The starting design is a nanobody that sits across the strands of its target, an HPF/RaiA family ribosome-associated protein from Chitinophagaceae. All structures and binding effects here are computed, not measured.

Target: MNIEFQTPYKKVPEKLISLIRNEILEFSHLNKKISKAEVHMREDKDVIMGENIICDIWLTAHGDNIHIHSRAENFELSAKEAIKDLRKKVRQLLKKQSEKISA

Starting nanobody: QVQLVESGGGMVQPGGSLRLSCAASGFTFSSSLMSWVRRAPGKGPEWVSTITAFYNLTSYADSVKGRFTISRDNAKNTLYLQMNSLKPEDTALYYCARDLYGYGGTSLSHWGQGTQVTVSS

Here is the predicted structure of the unmutated complex.
Amino acid sequence: MNIEFQTPYKKVPEKLISLIRNEILEFSHLNKKISKAEVHMREDKDVIMGENIICDIWLTAHGDNIHIHSRAENFELSAKEAIKDLRKKVRQLLKKQSEKISA
Amino acid sequence: QVQLVESGGGMVQPGGSLRLSCAASGFTFSSSLMSWVRRAPGKGPEWVSTITAFYNLTSYADSVKGRFTISRDNAKNTLYLQMNSLKPEDTALYYCARDLYGYGGTSLSHWGQGTQVTVSS
């Protein structure tokens, strides 16, 4: 599985990148058709206070492109919200595929 | 300075096709997430599609899924939107956008001037 990270220079701790990588790899283990992912983290410089940190996760699962977009007050929170939402969407996708096979 | 110049708009009948282009300069296009956003008459901006920098992973608004195809050519610093099976509801000013800040709104400082698409009989 190929995972690419695009993050602002020296603003995202390596421990957080490893956390995100391991969470995505865990989904790939549970769903063998996840093949590529990109993680983009950045500051929205037009927002001075509040939710100015953006985390986007893109991945391919079962031939479908899945996109998660989250905003939070810092990099850790934005990543955690994105992982939470990703987990929900992957679970929904697996449920739909199980229903098709059972039919 | 960052520049985004959209082109390829025009008038077309329902069911027709258009291919939009966006020439980018002043930033590293090949490592940038790129989006198309549109603004219909009397409405706010609406996200249309996004493509990622490294693996060309894509997403689309439900209203255009299956009809529109986003692509990019990093060698030419150019973003594309192939629009097929056009409907009158697709009539809008189409903008090329660098980075996506939100699906309900985007910063205008990251948009081009737009190219008009008009779908009518």

Numbering is sequential along each chain, with no antibody scheme. The binder's CDR2 supplies much of the interface: Thr52, Phe54 and Tyr55 gather around target Glu38, while Leu57 joins Leu33 of CDR1 against target Trp58. CDR3 reaches a neighbouring patch that includes target Arg42, Asp44 and His69.

What happens when T52G removes a CDR2 side chain? Predicted affinity falls steeply, and the starting design stays the running best. Thr52 hydrogen-bonds to target Glu38 and rests against target Trp58, whereas the mutant cannot be placed reliably. Glycine has neither hydroxyl nor methyl, so it probably forfeits both interactions.

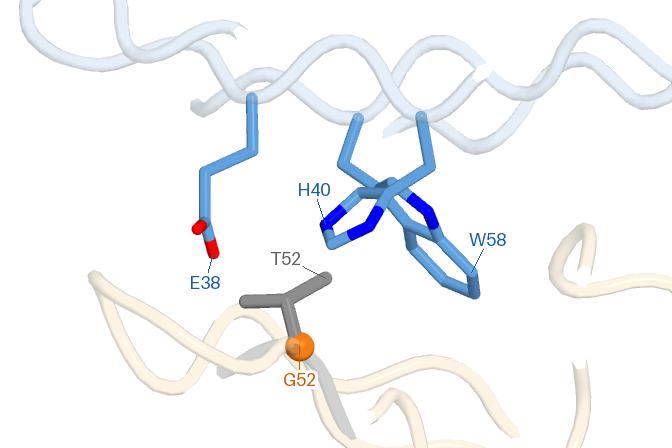
T52G near target Glu38, His40 and Trp58, with the old side chain gray, the new one orange and target residues blue. Here and below, any dashes link polar atoms that lie close in one sampled model; the text goes by what most predictions agree on, which may be fewer bonds.

How does A53P in CDR2 fare together with L108S in CDR3? This mutant outperforms the start in silico and becomes the running best. Ala53 only grazes target Gln6 and Glu38, but proline settles against target His40. Leu108 has no lasting partner, while Ser108 makes a backbone hydrogen bond to target Asp46. Proline may also stiffen its loop, though either swap could account for the gain.

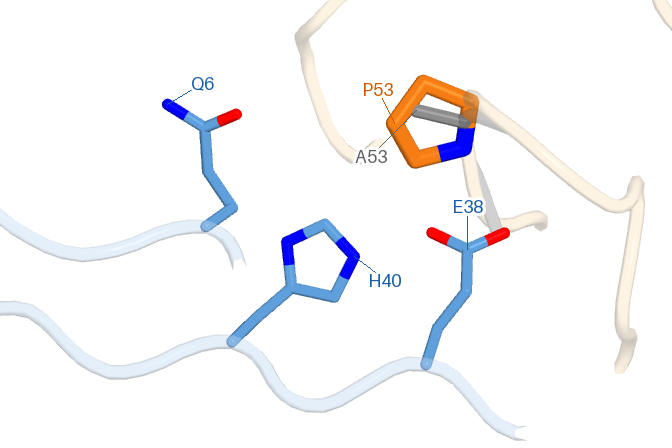
A53P beside target Gln6, Glu38 and His40.

What comes of pairing T52L in CDR2 with Y101N in CDR3? Predicted binding is greatly reduced, and neither swap is kept. No dependable binding arrangement emerges. Leucine cannot reproduce Thr52's hydrogen bond to target Glu38, and asparagine lacks the ring of Tyr101, which in the running best lies against target His67 and His69. Either loss might be responsible.

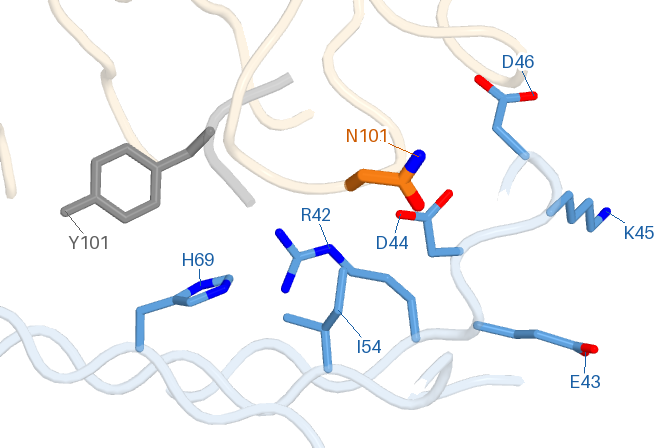
Y101N with target Arg42, Asp44, Asp46, Ile54 and His69.

How do Y55Q in CDR2 and T106S in CDR3 work as a pair? The mutant is inferior by the score and is set aside. Tyr55 spreads over target Asn2, Glu4, Lys36, Ala37 and Glu38. Glutamine covers less of that patch but adds hydrogen bonds to the backbone of target Asn2 and Ala37. Ser106 brushes target Asp46, where threonine has no stable contact. These mixed changes do not reveal which swap is costly.

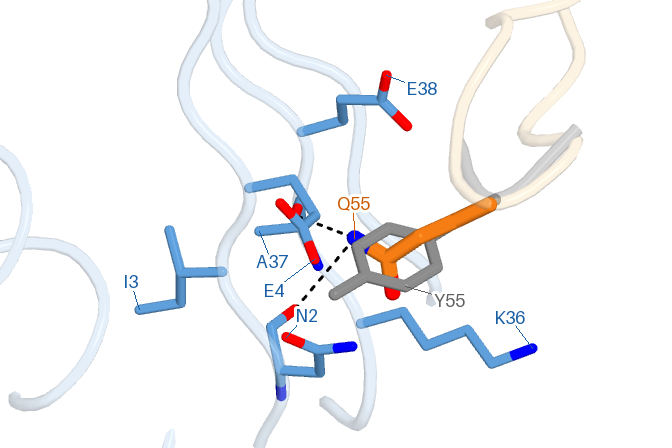
Y55Q among target Asn2, Glu4, Lys36, Ala37 and Glu38.

What if P53N in CDR2 accompanies S109Y in CDR3? Predicted affinity decreases sharply, so the running best stands. Pro53 leans on target His40, Ser109 has no regular partner, and the mutant's position on the target is uncertain. Losing proline's rigid ring is a plausible cause, although the bulky new tyrosine could also interfere.

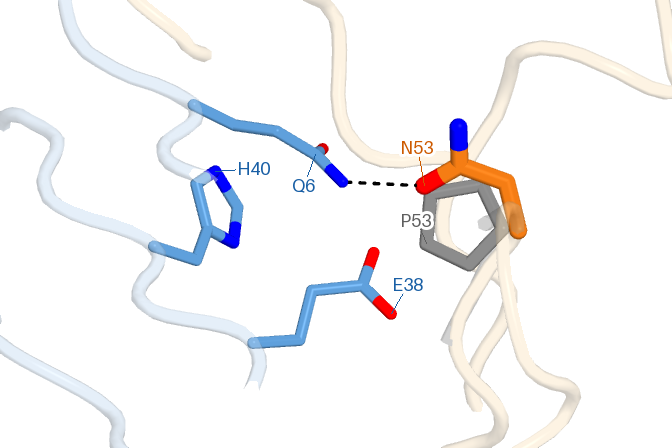
P53N near target Gln6, Glu38 and His40.

How does CDR2 respond to two leucines, F54L and T58L? The mutant underperforms badly in silico and is dropped. Leu54 retains phenylalanine's contacts with target Glu4 and Glu38 but no longer reaches target Gln6. Leu58 gives up threonine's hydrogen bond to target Asn65 and merely skims that residue and target Trp58. Both losses may matter.

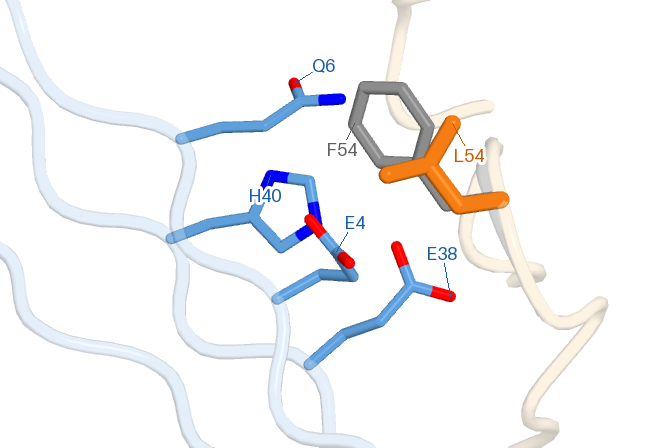
F54L alongside target Glu4, Gln6, Glu38 and His40.

And what does F54L do alone? Predicted binding is again much reduced, and Phe54 stays. This time the model finds no convincing placement. The swap is therefore damaging without T58L, probably because a branched side chain cannot replace the broad, flat ring lying across target Glu4, Gln6 and Glu38.

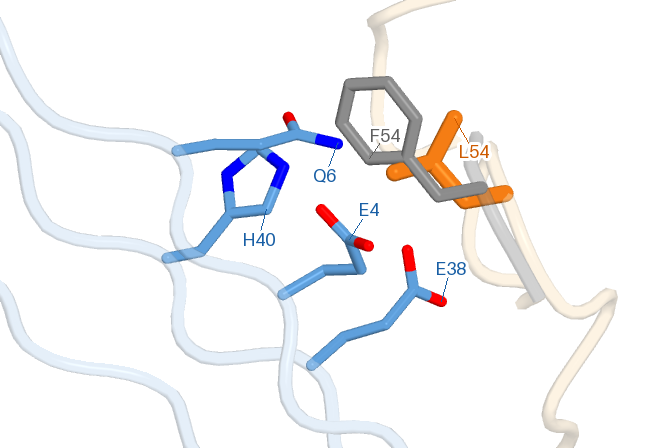
F54L with target Glu4, Gln6, Glu38 and His40.

What happens when Y55Q is tried with its CDR2 neighbour, N56G? Predicted affinity rises, and both swaps enter the running best. Gln55 again exchanges some of tyrosine's surface contact for hydrogen bonds to the backbone of target Asn2 and Ala37. Binder Leu57 gains target Lys36 and loses target Glu38, which position 56 only grazes before and after. Since Y55Q fares worse alongside T106S, glycine may allow a turn that suits glutamine, but no mutant tests N56G alone.

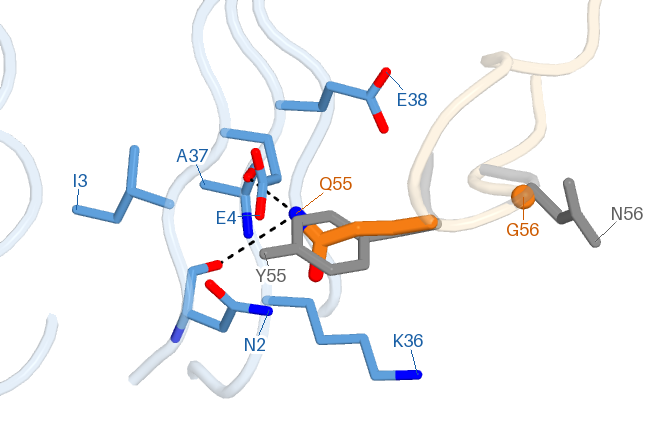
Y55Q and N56G near target Asn2, Glu4, Lys36, Ala37 and Glu38.

What is the effect of L57N, a polar swap of similar size in CDR2? The mutant is far inferior by the score, so leucine remains. Leu57 nestles against target Lys36, Ala37 and Trp58; with asparagine, no trustworthy complex is predicted. The lysine's carbon chain, the methyl and the indole ring likely form a greasy patch ill suited to an amide.

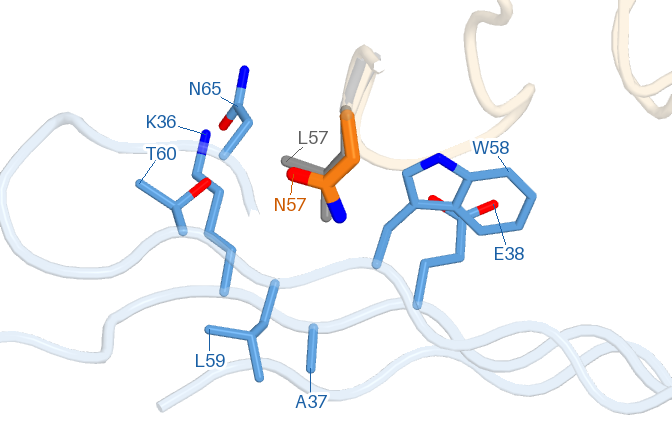
L57N beside target Lys36, Ala37 and Trp58.

How does G105L, which adds bulk to CDR3, turn out? Predicted binding is improved, and the swap is carried forward. Neither glycine nor leucine here touches the target consistently, so contacts do not explain the gain. An effect on the loop's shape is one possibility.

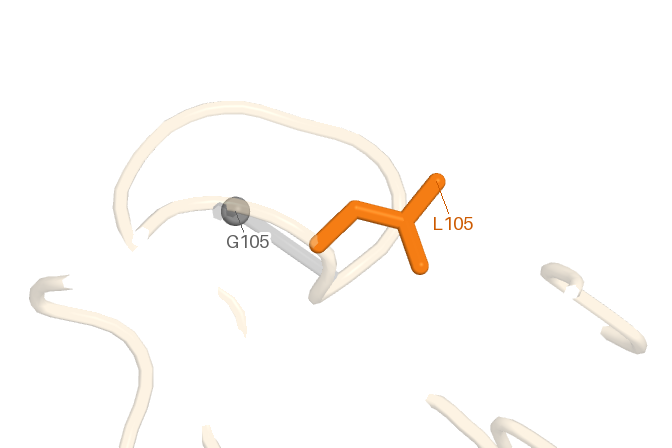
G105L, with no target residue close enough to draw.

What does T106S do by itself in CDR3? Predicted affinity increases, making this mutant the running best. Threonine has no persistent contact, and serine only lightly meets target Asp46. However, binder Tyr101 now hydrogen-bonds to the backbone of target Lys45 and rests on target Asp46. Removing a methyl may let the loop settle closer.

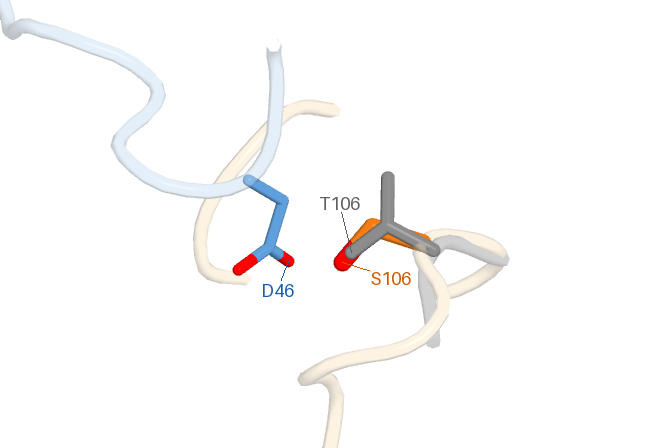
T106S next to target Asp46.

What if P53A and Q55Y restore two original CDR2 residues? The mutant underperforms in silico, so proline and glutamine stay. Position 53 loses target His40, and tyrosine regains its wider coverage at the cost of glutamine's hydrogen bonds to target Asn2 and Ala37. Binder Ser31 and Phe54 also lose target Gln6, and Phe54 leaves target His40. Together, Pro53 and Gln55 seem to help seat nearby residues.

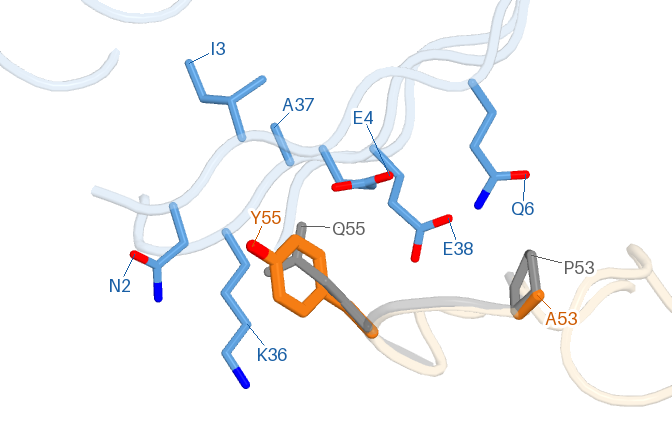
Q55Y and P53A with target Asn2, Glu4, Gln6, Lys36, Ala37 and Glu38.

How does another CDR3 glycine take a leucine, in G102L? Predicted affinity falls a long way, and the swap is discarded. Gly102 lies just within reach of target Arg42 and His69, whereas leucine finds no stable partner and the binder shifts. Binder Leu100 loses its backbone hydrogen bond to target Arg42, and Tyr101 parts from target Asp44 and Lys45. The loop probably needs glycine's small size or flexibility here.

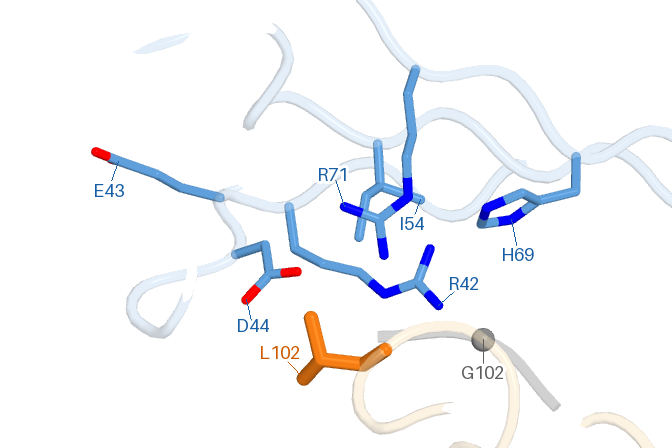
G102L near target Arg42, Asp44, Ile54, His69 and Arg71.

What follows from two larger side chains, T52R in CDR2 and L100W in CDR3? The mutant heavily underperforms the running best in silico and is not kept. Its placement is unresolved. Arginine might seem a good partner for target Glu38, but it may not fit threonine's space beside target Trp58. Leu100 bonds to target Arg42 through the backbone, so tryptophan offers no obvious benefit. The two effects cannot be separated.

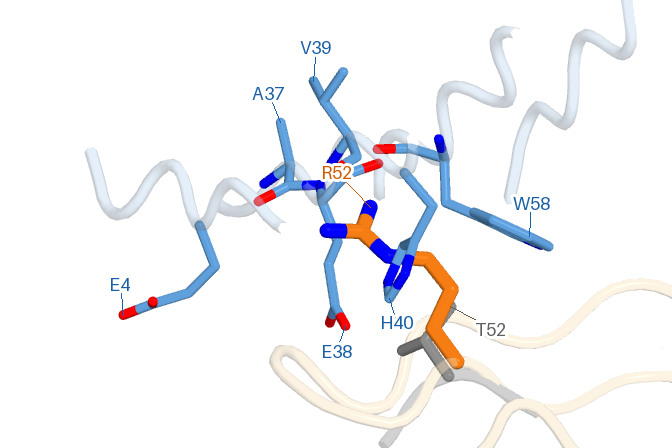
T52R among target Glu4, Glu38, His40 and Trp58.

How does L57N in CDR2 fare with L100G in CDR3? Predicted binding is severely reduced, and both leucines stay. The model cannot settle on a complex. L57N already does comparable harm alone, presumably by spoiling the contact with target Lys36, Ala37 and Trp58. Little can be concluded about glycine's effect on the backbone bond to target Arg42.

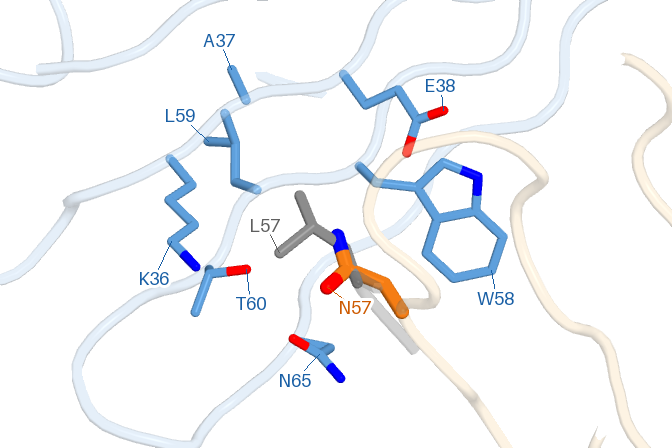
L57N with target Lys36, Ala37, Trp58 and Thr60.

What does S59R do at the end of CDR2? Predicted affinity decreases greatly, leaving the running best unchanged. Ser59 hydrogen-bonds to target Trp58 and His67, while the arginine mutant has no reliable position. A long, charged side chain probably cannot fit where a small hydroxyl meets these rings.

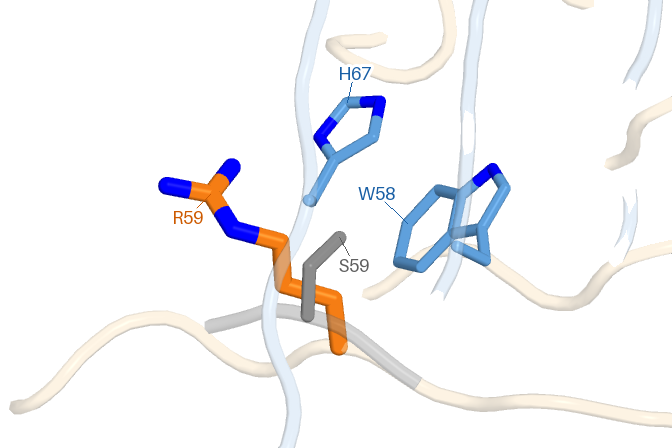
S59R beside target Trp58 and His67.

The overall best design carries A53P, Y55Q, N56G, G105L, T106S and L108S. It far outperforms the start in silico, and its interface is predicted with confidence.

Final nanobody: QVQLVESGGGMVQPGGSLRLSCAASGFTFSSSLMSWVRRAPGKGPEWVSTITPFQGLTSYADSVKGRFTISRDNAKNTLYLQMNSLKPEDTALYYCARDLYGYGLSSSSHWGQGTQVTVSS

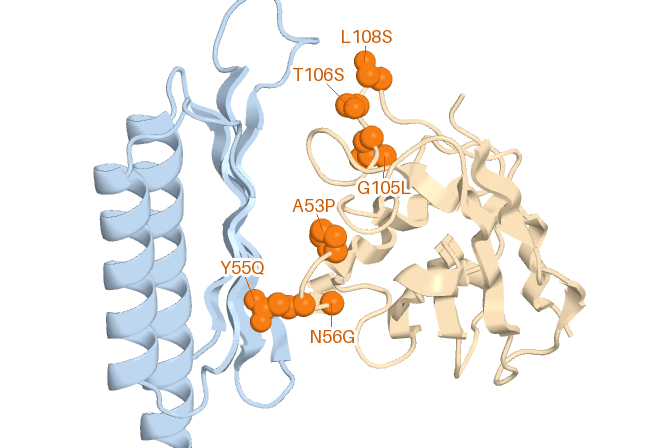
The whole final complex, with the target pale blue, the binder pale orange and side chains that differ from the start as orange spheres.

Against this target, the predictions favor a CDR2 fitted closely around target Glu38, His40 and Trp58. That means small hydroxyl side chains at binder positions 52 and 59, an aromatic ring at 54 and a hydrophobic side chain at 57. They also favor Pro53 and the pairing of Gln55 with Gly56, and they retain Thr58 for its hydrogen bond to target Asn65, although these are tested only in combinations.

In CDR3, the favored design keeps Leu100's backbone bond to target Arg42, Tyr101 along target Asp44 to Asp46, and Tyr103 against target His67 and His69. Serines at binder positions 106 to 108 appear to suit the area around target Asp46, and Leu105 helps without a lasting contact. The predictions argue against stripping or enlarging Thr52, trading away Phe54's ring, making Leu57 polar, or adding bulk at Ser59 or Gly102.